Client: The target is a Crp/Fnr family transcriptional regulator from Bdellovibrio: MEFKDLFSQAVAKNFRRGDVVYRAGETPQNIYFVESGLVGLGLWGESGKDHLVRLFREGQIFGHRSLFANEPYHATATVIDDSVLRVMSKNEMRQQMKGNCDLAEKLLETLAIELRRAEAKQLTLSEKDAPARIAEAVVYLKELHPEYSWTRQEIADFCGTTTPTVIRTLARFVEDGLIEQRGREIIILDKKKLLAQG

The starting binder is an antibody Fv, numbered sequentially along each chain: VH: EVQLVQSGAEVKKPGESLKISCKGSGYTSKYKRIGWVRQMPGKGLEWMGDINIYGSSEYYSEKFKVQVTISADKSISTAYLQWSSLKASDTAMYYCARLISRVYGGKDYWGQGTLVTVSS VL: DIVMTQTPLSLSVTPGQPASISCRSSQSLRDSDGFNDLHWYLQKPGQSPQLLIYEDAYRAEGVPDRFSGSGSGTDFTLKISRVEAEDVGVYYCMQNRQNPYTFGQGTKVEIK

In silico complex, binder last:
Amino acid sequence: MEFKDLFSQAVAKNFRRGDVVYRAGETPQNIYFVESGLVGLGLWGESGKDHLVRLFREGQIFGHRSLFANEPYHATATVIDDSVLRVMSKNEMRQQMKGNCDLAEKLLETLAIELRRAEAKQLTLSEKDAPARIAEAVVYLKELHPEYSWTRQEIADFCGTTTPTVIRTLARFVEDGLIEQRGREIIILDKKKLLAQG
Amino acid sequence: EVQLVQSGAEVKKPGESLKISCKGSGYTSKYKRIGWVRQMPGKGLEWMGDINIYGSSEYYSEKFKVQVTISADKSISTAYLQWSSLKASDTAMYYCARLISRVYGGKDYWGQGTLVTVSS
Amino acid sequence: DIVMTQTPLSLSVTPGQPASISCRSSQSLRDSDGFNDLHWYLQKPGQSPQLLIYEDAYRAEGVPDRFSGSGSGTDFTLKISRVEAEDVGVYYCMQNRQNPYTFGQGTKVEIK
């Protein structure tokens, strides 16, 4: 069971980097499939600063957690890289699930994996200092969406630190021969040593 | 290897329509925007606008918004620049380019240019 | 629109001597990540423009190290430490900080 096949007949919509797909607090109307691109879920602080808590790449769905929990969207979905999203209504998704145990099992598996990843990130935030979190974020983000030049703000938002801290830490990684910076592009030179920071 | 190959030079009369093309080959699917740059004879470079070939999302510089149409055919990885009624002032070299961006940086790619001459 | 102003507009250089081209923007090109959205292009006679320097200070692949860029927010400089015959052409600065992207007027560099 592949989500690509489930959404093959769904309406495709184009989004530019920076577009908002839905906002925190809105009533869920749709589930989205990433046909191409990259979408991030951000939690607003009252100061207006986003915390980038989840990322969805080609082949993944989002908007499903709040829809299935029957809750308002808990985070704002923002397009990180120009995307084509397939859109399925809540009612259509529930209709597709009727009598389809394979789809229900796929959704459970998806949620179970996402829960494990959230728990692992919680541990990282509680136990690791900023350099270690930045190192892990760089590796994860580069593997997630390889040719994309992750901004220092996106890295900071993802790993729970500030842009200046990211900038300083990346400079030390360059000095130590762990990465190379070609403008905004980060090239990992020594993955093992980079992941050993901390 | 990424290449942008443009259609050949055009000689036209005022009032005629024209559609020139820019085909990408060897192009990776990661960066999808192709821009158009005008260079009038003896003059500098002017950004006209761009298009996301795979999403058909276009942007126009305000100066060119009503003068040209930018479009694409994703099935053949081709962007187009089109005039409905050419003027003598449209005489210029037209480049297509995949320009550097904040999130896909370090390299850009330019077509060879299409010379458009509009004269009676 | 962000206006890009280059000086000089023309430069005649003895081979082997340094050259310097300035570019000023009407608004800051610095992003919150510390990078400047300022790029330098060379258009050699009869050719398409080619990227020389991106994000203020970074040489594009294959560009000799005699080319260097520097700048601060609104004021940017391209330097050629020793001009060679192959460096002849028109140099443009360009910003992609905001749409529309804009170029400077160009600086024509010639060999005496």
């Amino acid at each position: 069971m592949e989500f690509k096949d489930l959404f093959s007949q769904a309406v495709a919509k184009n989004f530019r980097r920076g577009d908002v797909v839905y906002r925190a607090g809105e009533t869920p109307q749709n589930i989205y499939f990433v046909e191409s691109g990259l979408v991030g879920l951000g939690l607003w602080g009252e100061s207006g600063k986003d915390h980038l808590v989840r990322l969805f790449r080609e082949g993944q769905i989002f908007g499903h957690r709040s829809l299935f929990a029957n809750e308002p969207y808990h985070a704002t979905a923002t397009v990180i890289d120009d995307s084509v999203l397939r859109v399925m209504s809540k009612n259509e998704m529930r209709q597709q699930m009727k009598g389809n145990c394979d789809l229900a099992e796929k959704l459970l598996e998806t949620l179970a994996i996402e829960l494990r990843r959230a728990e692992a990130k919680q541990l990282t935030l509680s136990e690791k200092d900023a350099p270690a979190r930045i190192a892990e974020a760089v590796v994860y983000l580069k593997e997630l969406h390889p040719e994309y030049s992750w901004t220092r703000q996106e890295i900071a938002d993802f790993c729970g630190t500030t842009t200046p801290t990211v900038i300083r830490t990346l400079a030390r990684f360059v000095e130590d021969g762990l990465i190379e910076q070609r403008g905004r592009e980060i090239i990992i030179l020594d993955k093992k040593k980079l992941l050993a920071q901390g | 290897e990424v290449q942008l190959v443009q259609s050949g030079a055009e000689v036209k009369k005022p009032g005629e329509s024209l559609k020139i093309s820019c085909k990408g080959s060897g192009y990776t699917s990661k960066y999808k925007r192709i821009g158009w740059v005008r260079q009038m004879p003896g003059k500098g470079l002017e950004w006209m606008g761009d298009i996301n070939i795979y999403g058909s999302s276009e942007y126009y510089s305000e100066k060119f918004k009503v003068q040209v149409t930018i479009s694409a055919d994703k099935s053949i990885s081709t962007a187009y620049l089109q005039w409905s009624s050419l003027k003598a002032s449209d005489t210029a070299m037209y480049y297509c380019a995949r320009l550097i961006s904040r999130v896909y940086g370090g390299k850009d790619y330019w077509g060879q240019g299409t010379l458009v001459t509009v004269s009676s | 629109d962000i206006v890009m102003t280059q000086t000089p507009l023309s430069l005649s250089v003895t081979p082997g001597q340094p050259a310097s081209i300035s570019c000023r923007s009407s608004q800051s090109l610095r992003d919150s990540d510390g990078f400047n959205d300022l790029h330098w292009y060379l258009q050699k006679p009869g050719q398409s423009p080619q990227l020389l320097i991106y994000e203020d200070a970074y040489r594009a692949e294959g560009v000799p190290d005699r080319f260097s860029g520097s700048g601060s927010g609104t004021d940017f400089t391209l330097k050629i430490s020793r001009v060679e015959a192959e460096d002849v052409g028109v140099y443009y600065c360009m910003q992609n900080r905001q749409n529309p992207y804009t170029f400077g007027q160009g600086t024509k560099v010639e060999i005496k």

Where do they meet?

Consultant: VL surrounds target R184 with salt bridges from D31, D33, D37 and E55, while VL F35, Y54 and Y58 rest against the target's R182 to R184 stretch. VH reaches target N14, D81 and D82, and its CDR-H3 lies along target E147 to S149. All structures and outcomes here are a model's predictions, plausible but untested by experiment.

Client: What about VH K30V/R102I/Y104E? K30 has no lasting contact, R102 lies against the similarly charged target R184, and Y104 hydrogen-bonds to target D81 while touching E147 and Y148.

Consultant: It is predicted to bind far worse, with no reliable placement. A glutamate beside acidic target D81 and E147 may be repelled, though the three substitutions cannot be separated. The starting design remains our template, the best so far, on which each variant is built.

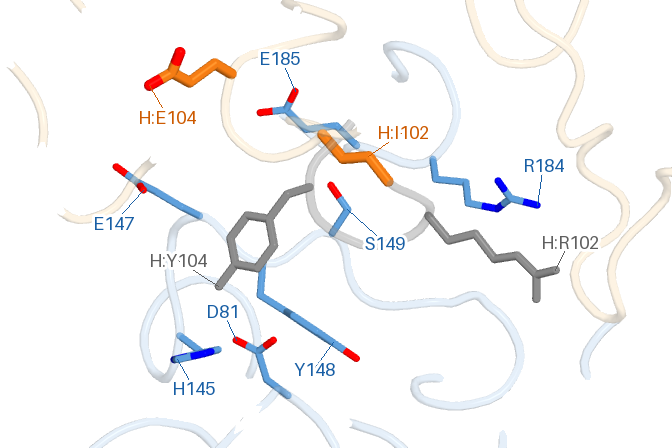
VH Y104E and R102I are overlaid on the earlier pose near target D81, E147 and R184, with old side chains gray, new ones orange and target residues blue. Throughout, dashed lines are the polar contacts of just the one model drawn; a bond that most other predictions lack is treated as absent in the text.

Client: And VH N52H/V103W with VL F35E? N52 grazes target D82. V103 touches target R17 and Y148 and pairs backbones with S149. F35 covers target R152, G183 and R184.

Consultant: This is far inferior by the score, and no convincing complex forms. Tryptophan may crowd the backbone pairing, or glutamate may be a poor replacement for a ring lying against arginines.

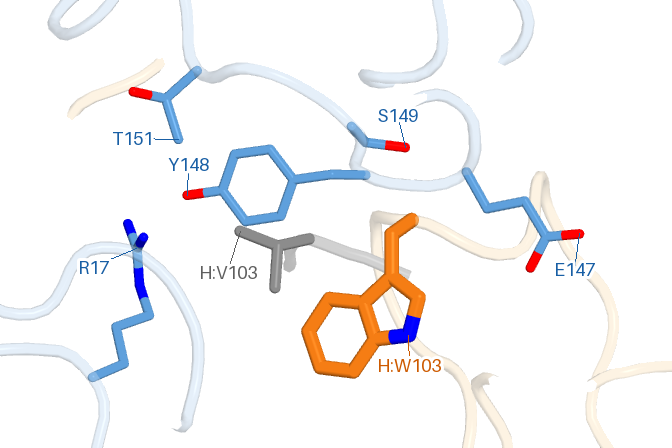
VH V103W is overlaid on the earlier pose beside target R17, Y148 and S149.

Client: How about VH G55H/V103Y with VL E55W? G55 makes a backbone hydrogen bond to target N14, V103 sits as before, and E55 holds both the side chain and backbone of target R184.

Consultant: It is much less likely to bind, by the model, and has no dependable pose. Losing an acid at target R184 is a plausible cause, as is the added bulk at all three positions.

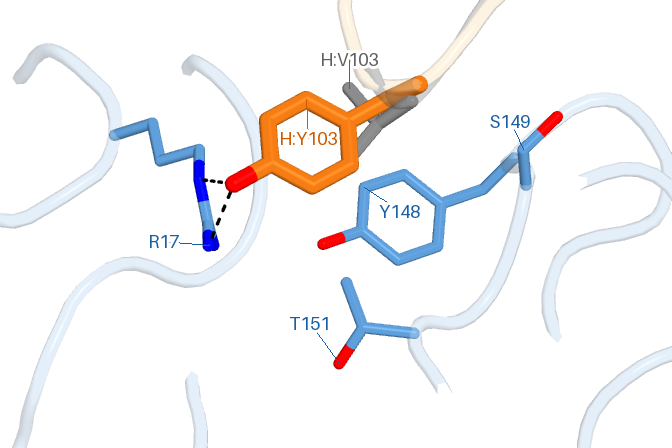
VH V103Y is shown with target R17, Y148 and S149.

Client: What does VL D37P do alone? The aspartate forms a salt bridge with target R184.

Consultant: It is predicted to be strongly deleterious, leaving the binding mode unresolved. Proline removes the charge and constrains the backbone, so the cost could lie in the lost bridge, a distorted CDR-L1, or both.

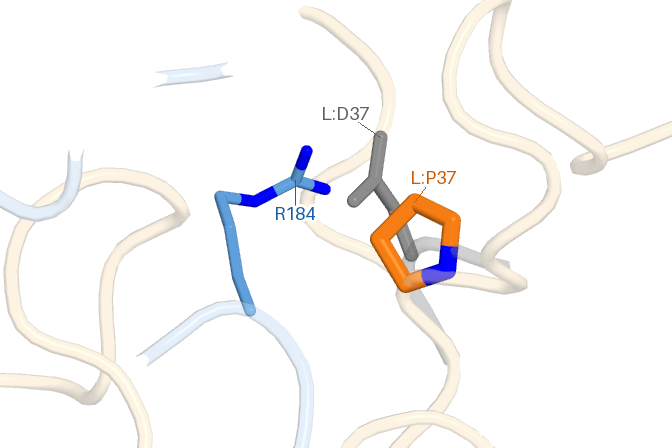
VL D37P is shown with target R184.

Client: And VL Y58K? The tyrosine rests on target R182 and G183.

Consultant: That is computed to be highly unfavorable, and the Fv finds no settled position. An aromatic face probably suits the arginine and the exposed glycine backbone, whereas lysine brings positive charge to an already basic patch.

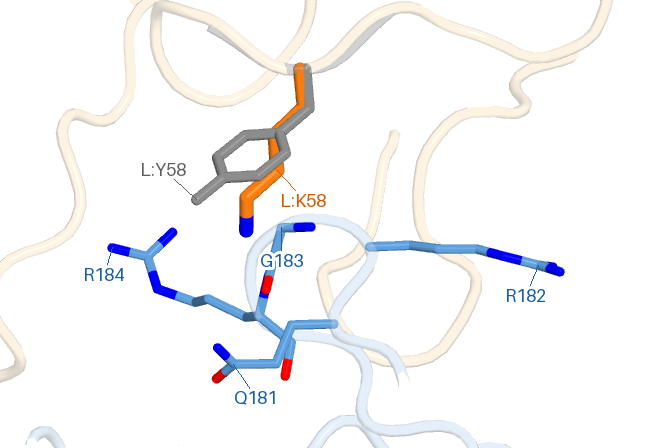
VL Y58K is overlaid on the earlier pose near target R182 and G183.

Client: Consider VH S57L/Y104R. S57 only brushes target R16, and Y104 contacts target D81, E147 and Y148.

Consultant: The pair is predicted to bind better and becomes the template. L57 lies against target N14 and R16, and R104 forms a salt bridge with target D81. VH Y54 gains contacts with target E35, S36 and V84, although VL D33 loses its bridge to target R184. Both fuller packing and charge pairing may contribute.

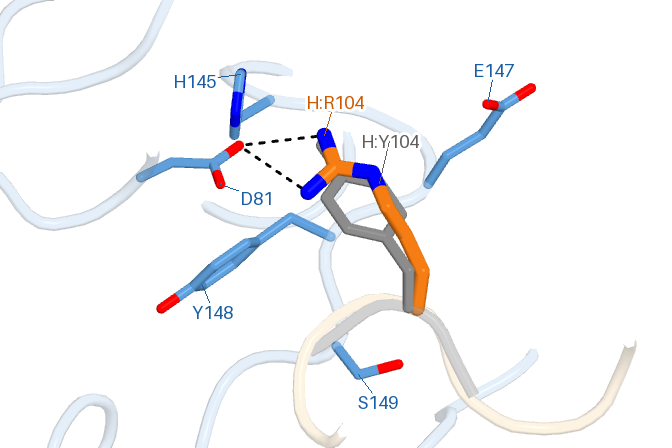
VH Y104R is shown with target D81, E147 and Y148.

Client: What of VH S29F/V103N? S29 skims target E147, while V103 touches target R17 and Y148 and pairs with the S149 backbone.

Consultant: It is far inferior to the template by the score. There is no trustworthy pose, so contacts cannot explain the drop or assign it to either substitution.

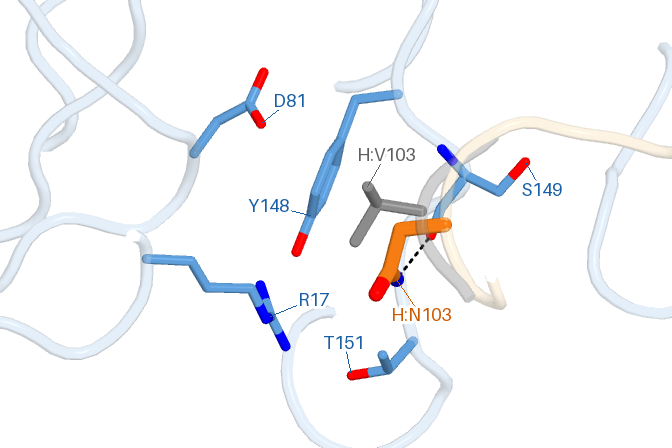
VH V103N is shown among target R17, Y148 and S149.

Client: And VH G55T alone, where the glycine backbone bonds to target N14?

Consultant: It is predicted to bind worse. Threonine touches target V84, but the N14 bond disappears, and neighboring VH Y54 loses its bond to target E35 and its packing against V84. This turn may prefer glycine's small size or backbone freedom.

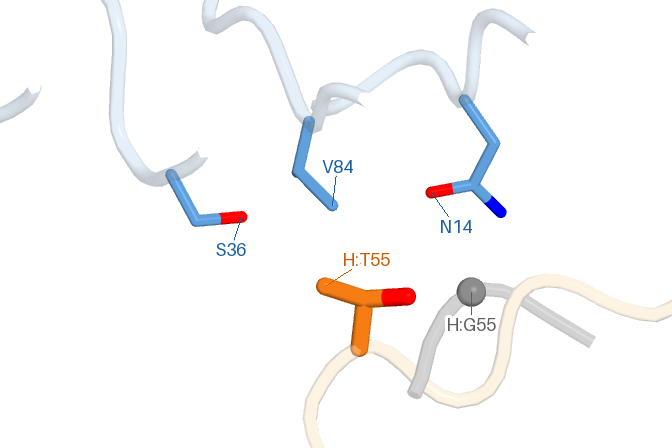
VH G55T is shown with target N14, S36 and V84.

Client: What about VH K32R/V103N? K32 has no persistent partner, and V103 still meets target R17, Y148 and S149.

Consultant: This is computed to be favorable and becomes the template. N103 keeps the backbone pairing and adds hydrogen bonds to target Y148 and the S149 backbone, while VH Y54 gains packing against target E35. R32 makes no stable contact, so the small polar asparagine seems the likelier contributor. It is not isolated, though, and its very different result alongside VH S29F suggests that context matters.

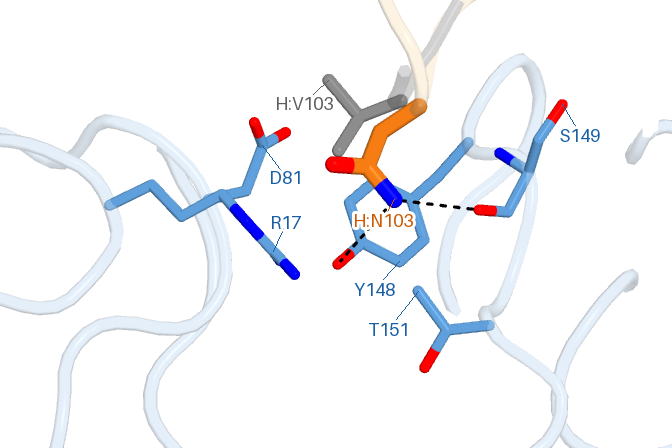
VH V103N is shown beside target Y148, S149 and T151.

Client: How does VH Y54A/G55T fare? Y54 hydrogen-bonds to target E35 and lies against E35, S36 and V84, and G55 bonds to target N14.

Consultant: It is less likely to bind, by the model. A54 hardly reaches target V84, T55 touches V84 and keeps the N14 bond, and VH K30 loses contact with target S36. Since G55T is unfavorable by itself, the alanine cannot be singled out for blame.

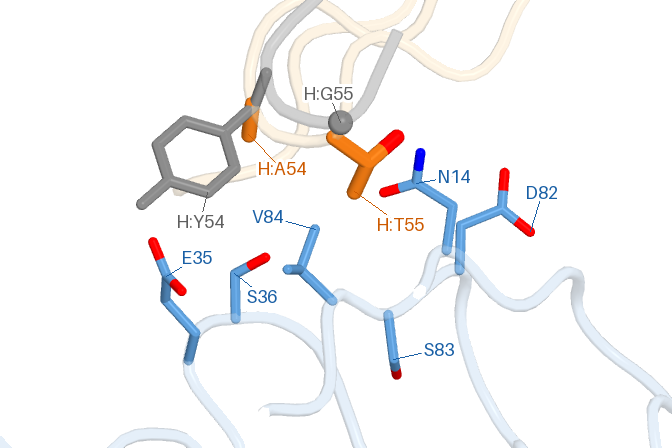
VH G55T and Y54A are shown with target N14, E35, S36 and V84.

Client: Take VH S29F/R33Y/E58T. In this template S29 hydrogen-bonds to target E147, R33 bridges to target D82 but sits near the positive R16, and VH E58 makes a backbone bond to target R16.

Consultant: It is superior by the score and is carried forward. The pose shifts: F29 and T58 have no regular contacts, and Y33 merely grazes target D82. The gains appear elsewhere, as VH R32 forms a salt bridge with target E147 and VH N52 bonds to and presses against target D82. VH T28 loses its bond to target E147, and VH K30 its packing against target S36 and E58. The benefit may come from reseating the Fv, perhaps with less repulsion near target R16.

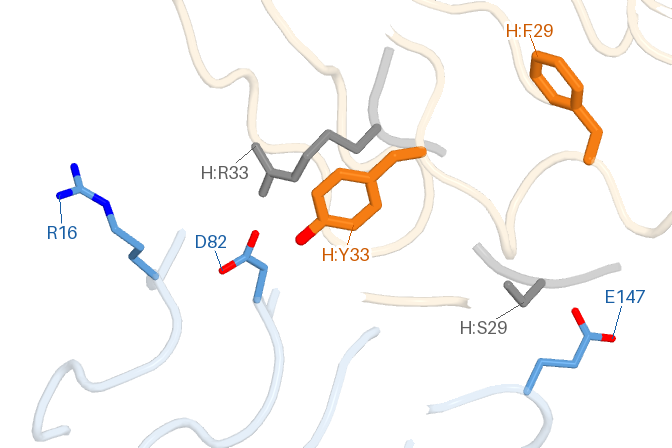
VH R33Y and S29F are shown with target R16, D82 and E147.

Client: And VH Y54D/N103T/R104Y? Y54 now contacts target S36, G37 and E58. N103 touches target Y148, R104 lies near target R17 and against R184, and both bond to the target S149 backbone.

Consultant: It is predicted to bind much worse. The pose moves, D54 holds nothing steadily, T103 touches target E147 and Y148, and Y104 scarcely meets S149. Despite some new contacts elsewhere, VH N52 and Y59 lose packing against target D82. Losing both bonds to S149 may matter, as may placing an acid near target E58.

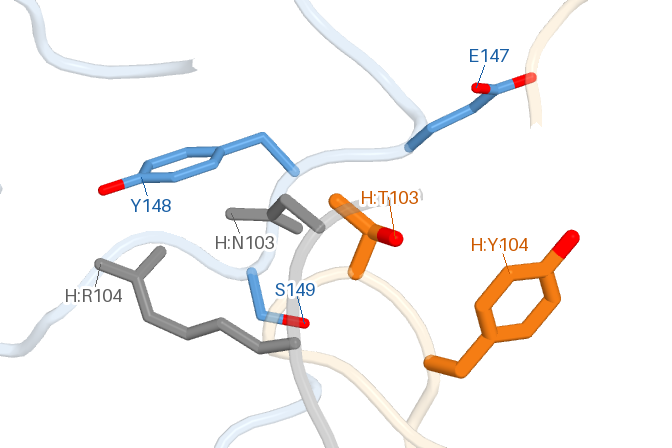
VH R104Y and N103T are shown near target E147, Y148 and S149, with the old binder overlaid on the new pose.

Client: What about VH Y54A by itself? The tyrosine lies against target S36, G37 and E58, bonding to E58 and, through its backbone, to S36.

Consultant: It is predicted to be beneficial and joins the template. Alanine keeps the backbone bond. VH K30 now bridges to target E58, VH R102 bridges to target D81, and VH Y31 meets target E147, though VH R104 loses its bond to target S149. Removing the ring apparently lets other residues reach the target's acids. Unlike the earlier Y54A variant, this one keeps VH G55 and starts from the shifted pose.

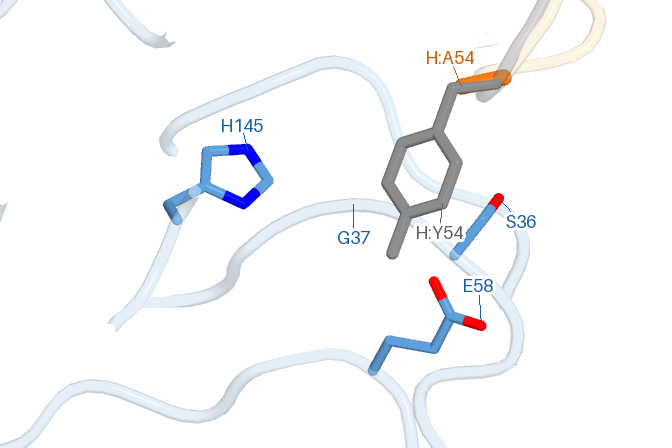
VH Y54A is shown with target S36, G37 and E58.

Client: How about VH L57Y with VL D33R? L57 rests against target N14, R16 and D82. D33 touches target T151 and R152 and again bridges to R184.

Consultant: This is computed to be very unfavorable, with no credible docking. Reversing a charge beside target R152 and R184 probably causes repulsion, although the larger tyrosine could also fit poorly.

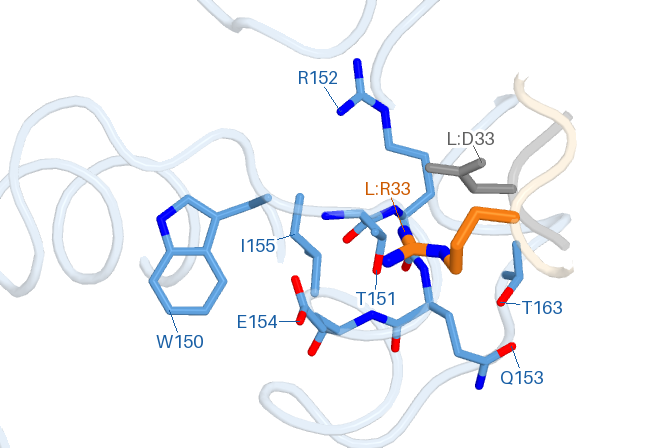
VL D33R is overlaid on the earlier pose near target T151, R152 and Q153.

Client: And VH R102V with VL D33Q/Y58H? R102 bridges to target D81 and runs along H145 to Y148, bonding to the backbone there. D33 pairs with target R184, and Y58 covers target R182 and G183.

Consultant: It is far less likely to bind, by the model, and its placement is uncertain. Removing salt bridges from both chains while shrinking an aromatic contact probably costs too much, but each substitution's share is unknown.

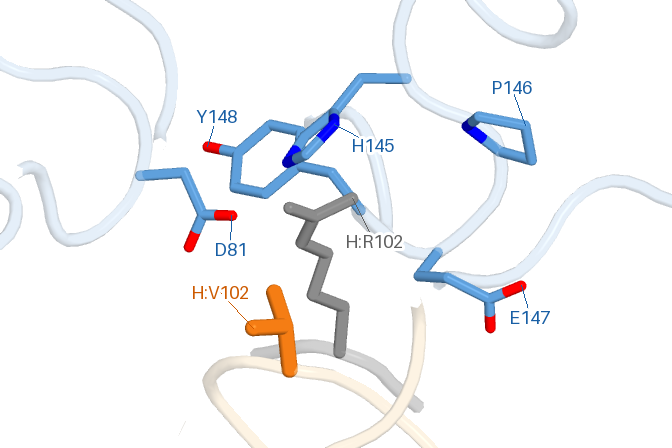
VH R102V is shown with target D81 and H145 to Y148.

Client: What does VL S32G do? The serine just brushes target T163.

Consultant: It is predicted to be neutral, so the template keeps serine. Glycine makes similarly faint contact with target T163, suggesting that this side chain contributes little.

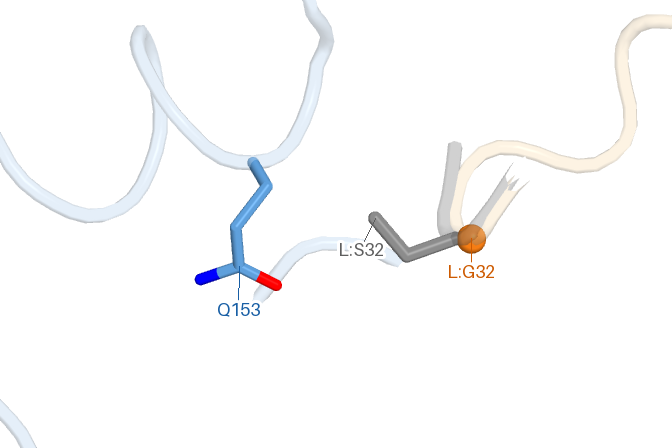
VL S32G is shown with target Q153.

Client: And VH N52D/G55T with VL A60Y? N52 bonds to and lies against target D82. G55 lightly touches target N14, S36 and D82 to V84, and A60 has no consistent contact.

Consultant: It is inferior by the score. D52 puts a negative charge against target D82, T55 presses on target D82 to V84, and Y60 finds no partner. Despite gains elsewhere, VH A54 loses its bond to target S36, and VH R102 loses contacts with target H145 and P146. Repulsion is a likely factor, and G55T is again part of an unfavorable variant.

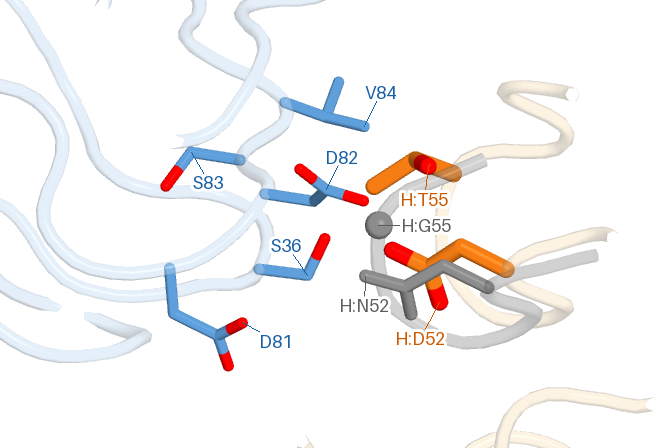
VH G55T and N52D are shown with target D82, S83 and V84.

Client: Which design comes out best overall?

Consultant: The one carrying VH S29F/K32R/R33Y/Y54A/S57L/E58T/V103N/Y104R, with VL unchanged. It is predicted to bind far better than the start, with a confidently modelled interface: VH: EVQLVQSGAEVKKPGESLKISCKGSGYTFKYRYIGWVRQMPGKGLEWMGDINIAGSLTYYSEKFKVQVTISADKSISTAYLQWSSLKASDTAMYYCARLISRNRGGKDYWGQGTLVTVSS VL: DIVMTQTPLSLSVTPGQPASISCRSSQSLRDSDGFNDLHWYLQKPGQSPQLLIYEDAYRAEGVPDRFSGSGSGTDFTLKISRVEAEDVGVYYCMQNRQNPYTFGQGTKVEIK

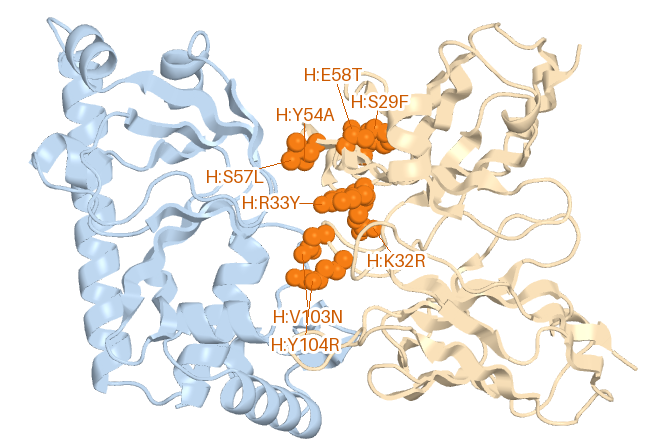
The whole final complex is shown with the target pale blue, the binder pale orange and side chains that differ from the start as orange spheres.

Client: So what does this target want from a binder?

Consultant: The predictions favor matching its basic and acidic patches. Around target R182 to R184, they favor acids at VL 31, 33, 37 and 55 and aromatic rings at VL 35, 54 and 58. Facing target E58, E147 and D81, they favor the basic VH K30, R32 and R102, respectively. Target D82 suits neutral hydrogen-bond donors, VH N52 and Y59, with VH L57 packed alongside. Small residues suit VH 54 and 55 in the final pose, and VH N103 bonds to the target S149 backbone. VH R104 packs against target S149 and R184 despite nearby positive charges, so charge alone does not explain everything.

They disfavor proline at VL 37, lysine at VL 58 and threonine at VH 55. With less certainty, because the substitutions come in groups, they also argue against removing other VL acids around target R184, placing acids at VH 52, 54 or 104, shortening VH R102, or putting large rings at VH 103. A substitution that fares badly in one combination can still belong to a favored design in another.